# Design review: a minibinder against NusG

A leucine toward the C-terminal end of the target stands out at this site, because hydrophobic side chains from both helices of the starting minibinder gather around it. The target is NusG, a bacterial transcription termination/antitermination protein, and the binder is 70 residues long. All structures and binding outcomes here are computed, and none is measured.

Target sequence: MVMKWYVAHTYSGHEQKAKKYLESEINNSELQEKFGRIIIPMEEIVEMKQGKRSTSQKKFLPSYILVEMELDRDTASLVTNTPGITNFVGSKGKPEALRETEVERILKQMDSSRERDLDEVPFKVGDPVKVIDGPFTDFSGAVGEVNMEKKKVKVMVSIFGRPTPVELDFLQVQSLVKVGK

Starting binder sequence: GPSPYPRLTDATYRRIYDHLHDRRADLTEQWIRYLVREGGDDPDRDAQFQSVLDRVNAQMRLLDRVYRAQ

That leucine is target Leu171, met by binder Ile16 in helix 1 and Leu62, Leu63 and Val66 in helix 2. Each step makes substitutions in the running best, initially the starting binder, and is judged against it.

Step 1. Leu35Pro replaces a helix 1 leucine that rests against target Glu102. The variant is predicted to bind more weakly and is dropped. It has no reliable modelled placement, but a likely cause is that proline, lacking a backbone amide hydrogen, disturbs the helix.

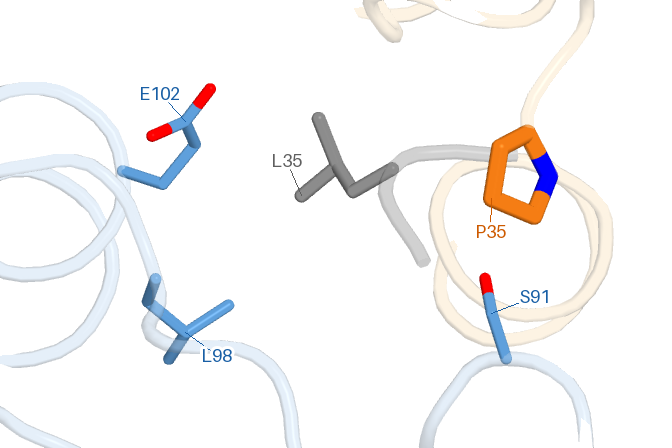
Leu35Pro is overlaid on the earlier pose near target Ser91, Leu98 and Glu102, with the old side chain gray, the new one orange and target residues blue. Only one of the repeated predictions is pictured each time, with dashes for its possible hydrogen bonds; the text goes by what most predictions agree on, which may be fewer bonds.

Step 2. Asn57His changes a helix 2 residue that hydrogen-bonds to target Gln109. The predicted effect is negative, so the starting binder remains the running best. The variant's position on the target is uncertain. Histidine can also form hydrogen bonds, but its larger ring may not match the geometry of the amide.

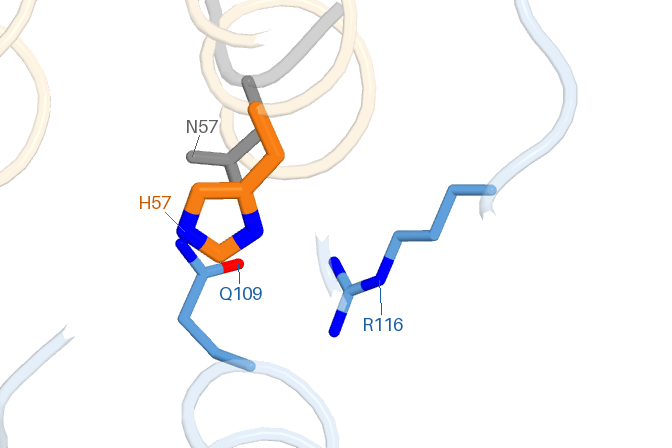
Asn57His is superimposed on the earlier pose beside target Gln109 and Arg116.

Step 3. His19Arg, Ala25Val and Arg37Glu in helix 1 come together with Phe49Tyr in helix 2. Beforehand, His19 touches target Ile132 and hydrogen-bonds through its backbone to Gln174, Ala25 and Arg37 only graze target Phe60 and Ser91 respectively, and Phe49 lies against target Val179. The modelled interface improves, and all four substitutions enter the running best. Arg19 keeps the histidine's contacts and adds a salt bridge to target Asp138. Val25 settles against target Phe60 and Pro62, Glu37 meets target Val89 and Gly90, and Tyr49 stays on Val179. The new charge pair and fuller hydrophobic packing are plausible reasons, though no single substitution can be credited.

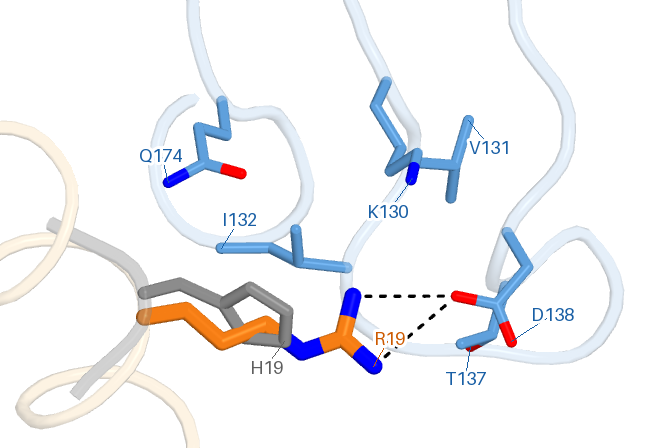
His19Arg is shown among target residues including Ile132, Asp138 and Gln174.

Step 4. Gln59Thr shortens a helix 2 side chain that touches target Phe123 and hydrogen-bonds to the backbone of Phe170 and Val173. The substitution is predicted to be severely damaging, and Gln59 stays. No dependable complex emerges. Threonine is probably too short to reach those backbone groups, and its branching also suits a helix less well.

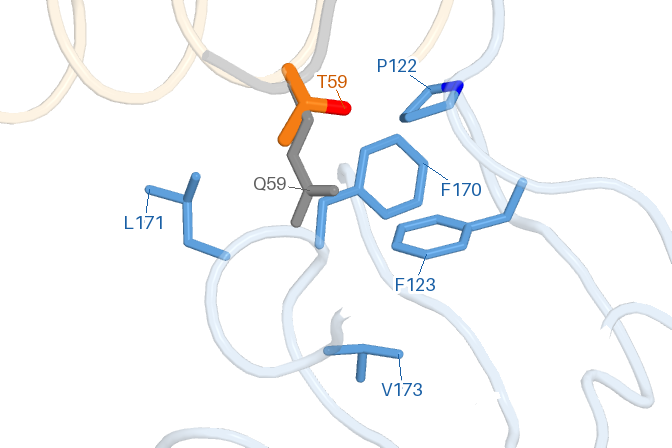
Gln59Thr is laid onto the earlier pose near target Phe123, Phe170 and Val173.

Step 5. Val52Ala trims a helix 2 residue in contact with target Val177. The modelled interface deteriorates sharply, so valine is retained. Alanine makes no lasting contact, and the hydrogen bonds from binder Tyr13 to target Val46 and binder Asn57 to target Gln109 disappear, as does the packing of binder Glu37 against target Val89. This small hydrophobic contact may help seat the whole binder.

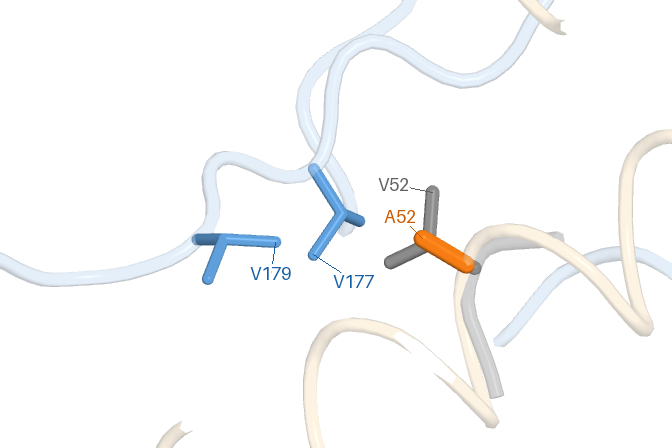
Val52Ala appears with target Val177 and Val179.

Step 6. Asp22Ala removes a helix 1 carboxylate that has no consistent partner on the target. This variant is predicted to bind far more weakly and is set aside. It cannot be placed with confidence, and the contacts do not explain the result. An effect on the binder's own structure or charge balance is possible.

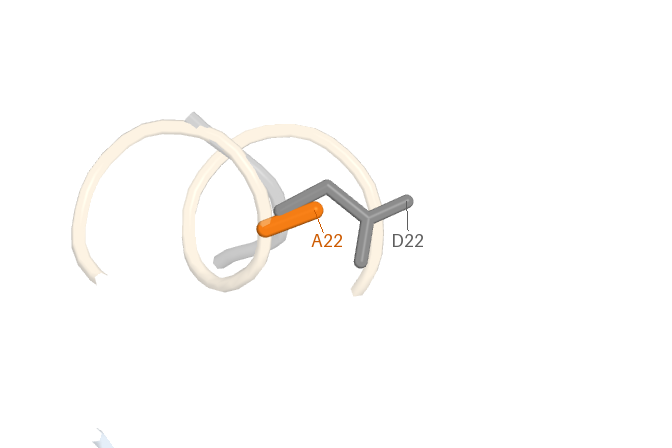
Asp22Ala is overlaid on the earlier pose, with no target residue near enough to draw.

Step 7. Arg65Phe puts an aromatic ring in helix 2 where arginine leans on target Leu118. The predicted effect is strongly negative, and the running best is unchanged. The bound arrangement is unresolved, and the old contact offers little explanation, since phenylalanine ordinarily packs well with leucine. The position may need a flexible, water-compatible side chain.

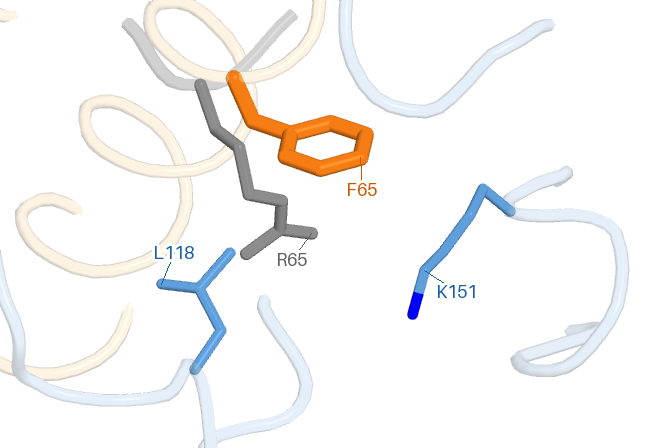
Arg65Phe is superimposed on the earlier pose near target Leu118 and Lys151.

Step 8. Asp46Gln neutralizes and lengthens a helix 2 residue that forms a salt bridge with target Arg99. Predicted binding is much weaker, so Asp46 is kept. There is no trustworthy pose to inspect, but glutamine cannot supply the negative charge, and loss of the pairing with arginine is a reasonable explanation.

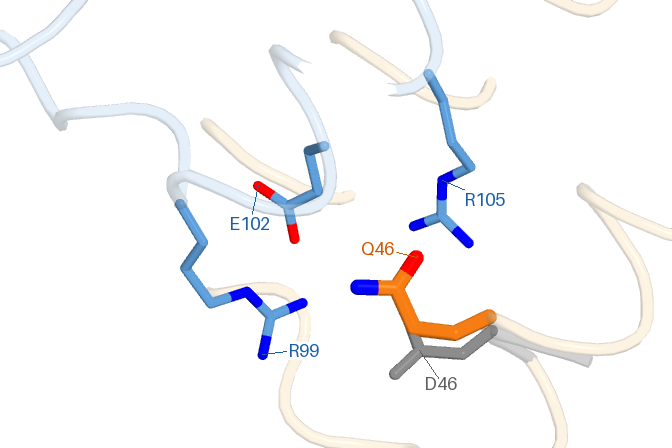
Asp46Gln is laid onto the earlier pose beside target Arg99, Glu102 and Arg105.

Step 9. Asp41Trp replaces another salt-bridge partner of target Arg99, this one in the loop between the binder's helices. The modelled interface deteriorates, and the substitution is not carried forward. Tryptophan lies against Arg99, but the salt bridge goes, along with the backbone hydrogen bond from binder Gly40 to that arginine. Binder Asp46 also comes close to the like charge of target Glu102. Ring packing apparently does not repay these polar costs.

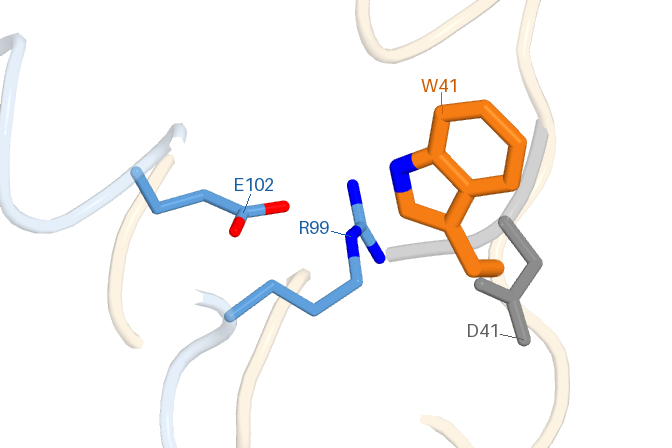
Asp41Trp is shown with target Arg99 and Glu102.

Step 10. His21Met, Arg23Glu and Val25Ser alter helix 1, while Gln50Ala alters helix 2. His21 hydrogen-bonds to the backbone of target Lys59 and touches Phe60, and Arg23 hydrogen-bonds to the backbone of target Ser175, Leu176 and Val177. Val25 covers target Phe60 and Pro62, and Gln50 hydrogen-bonds to target Arg105. Together the substitutions are predicted to be highly damaging, and none is kept. No convincing placement is found. Glutamate cannot donate hydrogen bonds as arginine does, which makes Arg23Glu a suspect, but its effect cannot be separated from the others.

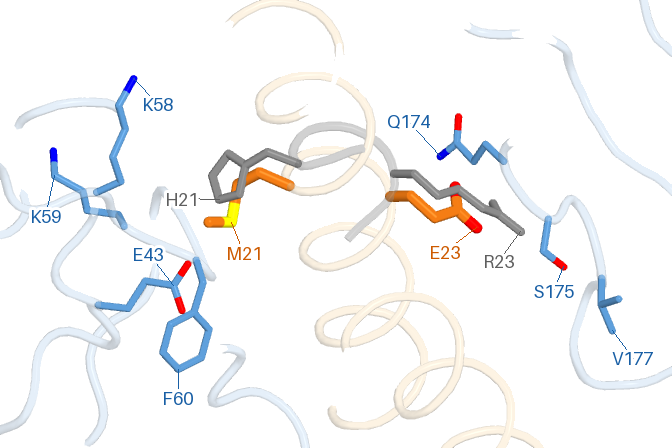
Arg23Glu and His21Met appear with target residues including Lys59, Phe60, Ser175 and Val177.

Step 11. Tyr5Trp in the N-terminal loop accompanies Tyr13Leu, Arg24Leu and Ile32Phe in helix 1. Tyr5 rests on target Lys151, Asp169 and Leu171, and Tyr13 hydrogen-bonds to the backbone of target Val46. Arg24 pairs with target Glu43, and Ile32 contacts target Val7 and Leu61. The combination is predicted to bind much more weakly and is discarded. Its pose is uncertain. The leucines give up polar side-chain interactions and the larger rings may crowd their neighbours, and any of these changes could contribute.

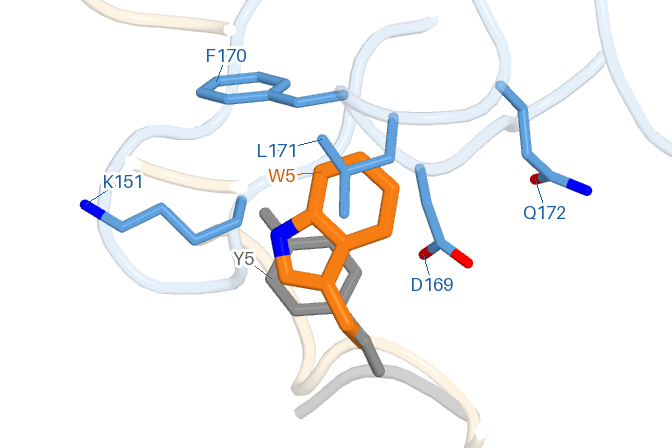
Tyr5Trp is overlaid on the earlier pose near target Lys151, Asp169 and Leu171.

Step 12. Tyr17Glu exchanges a helix 1 ring lying against target Ile45 and Lys58 for a carboxylate. The substitution is predicted to be tolerated, with essentially no change, and the running best keeps Tyr17. Binder Glu17 and Asp18 both form salt bridges with target Lys58, while binder Asp10, Tyr13 and Leu20 lose their respective contacts with target Met48, Val46 and Gln174. The gains and losses seem to cancel.

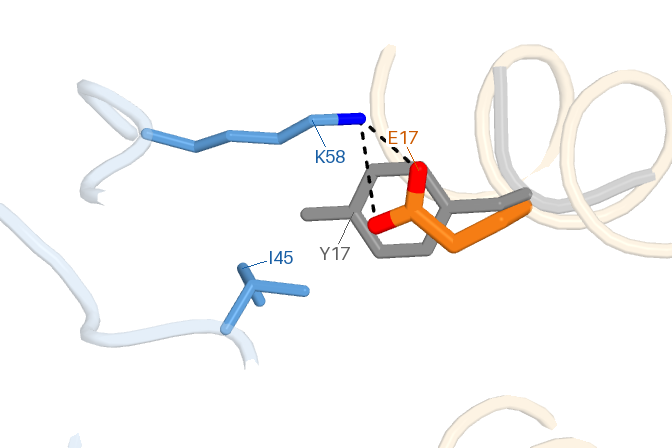
Tyr17Glu is shown beside target Ile45 and Lys58.

Step 13. Trp31His shrinks a helix 1 ring that spans Glu102, Arg105 and Ile106 on a target helix. The modelled interface deteriorates greatly, so tryptophan stays. Histidine touches target Leu61 instead, and the hydrogen bonds from binder Arg23 to target Leu176 and binder Gly40 to target Arg99 are lost. The smaller, more polar ring probably cannot cover that helical face.

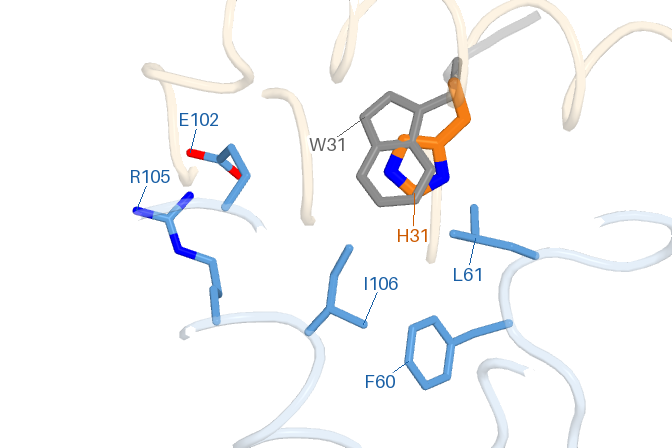
Trp31His appears among target Leu61, Glu102, Arg105 and Ile106.

Step 14. Asp64Val places a hydrophobic side chain in helix 2, where aspartate has no persistent target contact. The substitution is predicted to be advantageous and joins the running best. Val64 now packs against target Val46, as does binder Tyr67, although some contacts lapse, including that of binder Leu62 with target Phe170. Valine likely covers a nonpolar spot that a carboxylate cannot use.

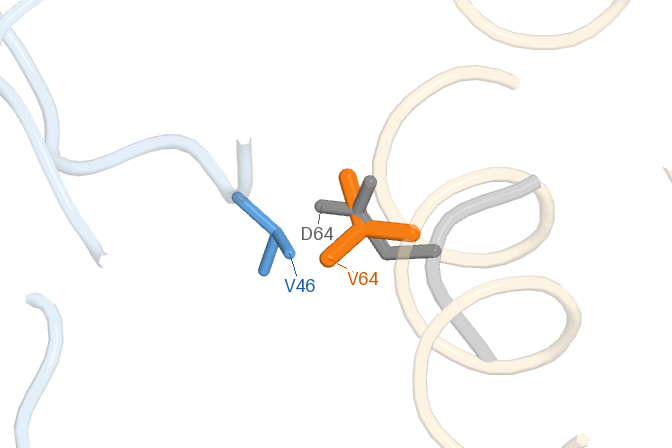
Asp64Val is shown next to target Val46.

Step 15. Arg15Tyr replaces a helix 1 arginine that forms a salt bridge with target Asp133. The predicted effect is large and negative, and Arg15 is retained. The variant finds no well-defined position on the target, plausibly because neutral tyrosine cannot replace the charge pair.

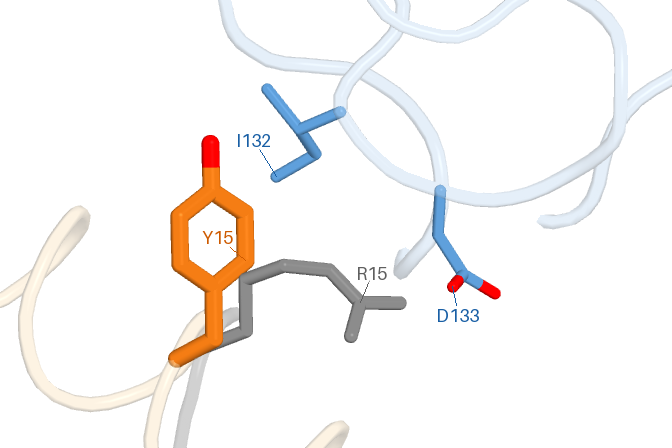
Arg15Tyr is superimposed on the earlier pose beside target Ile132 and Asp133.

The overall best is the design from step 14, carrying His19Arg, Ala25Val, Arg37Glu, Phe49Tyr and Asp64Val. It is predicted to bind far more tightly than the starting binder, and its interface is modelled with confidence.

Final binder sequence: GPSPYPRLTDATYRRIYDRLHDRRVDLTEQWIRYLVEEGGDDPDRDAQYQSVLDRVNAQMRLLVRVYRAQ

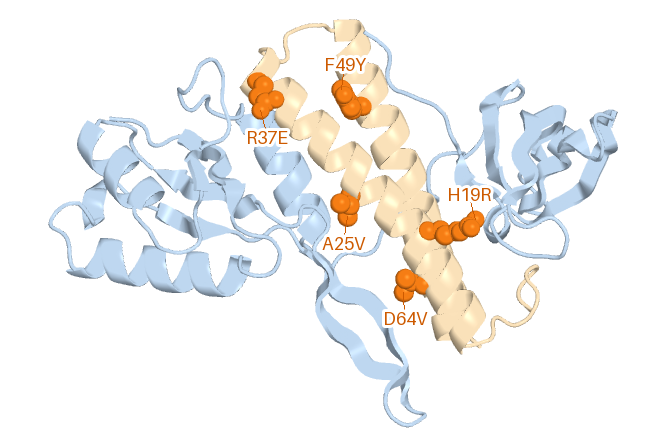
The final complex shows the target in pale blue and the binder in pale orange, with side chains that differ from the start as orange spheres.

Against NusG, the predictions favor hydrophobic side chains sized to separate patches: a broad ring at binder Trp31 for the target helix bearing Ile106, and valines at binder positions 52 and 64 for target Val177 and Val46. Binder Tyr5, Leu62, Leu63 and Val66 surround target Leu171, although no step tests that cluster alone.

They also favor specific polar partners: a long amide at binder Gln59 for the target backbone at Phe170 and Val173, acidic residues at binder positions 41 and 46 for target Arg99, and arginine at binder position 15 for target Asp133. Binder Asn57 is preferred to histidine opposite target Gln109. Binder Arg19, Arg23 and Val25 look useful, but their support comes only from combined substitutions. Position 17 accepts either tyrosine or glutamate beside target Lys58.

The predictions argue against proline at binder position 35, smaller side chains at 31, 52 or 59, and neutralizing the partners of target Arg99 and Asp133. They also disfavor Asp22Ala and Arg65Phe, so a charged binder residue with little target contact is not necessarily free to change.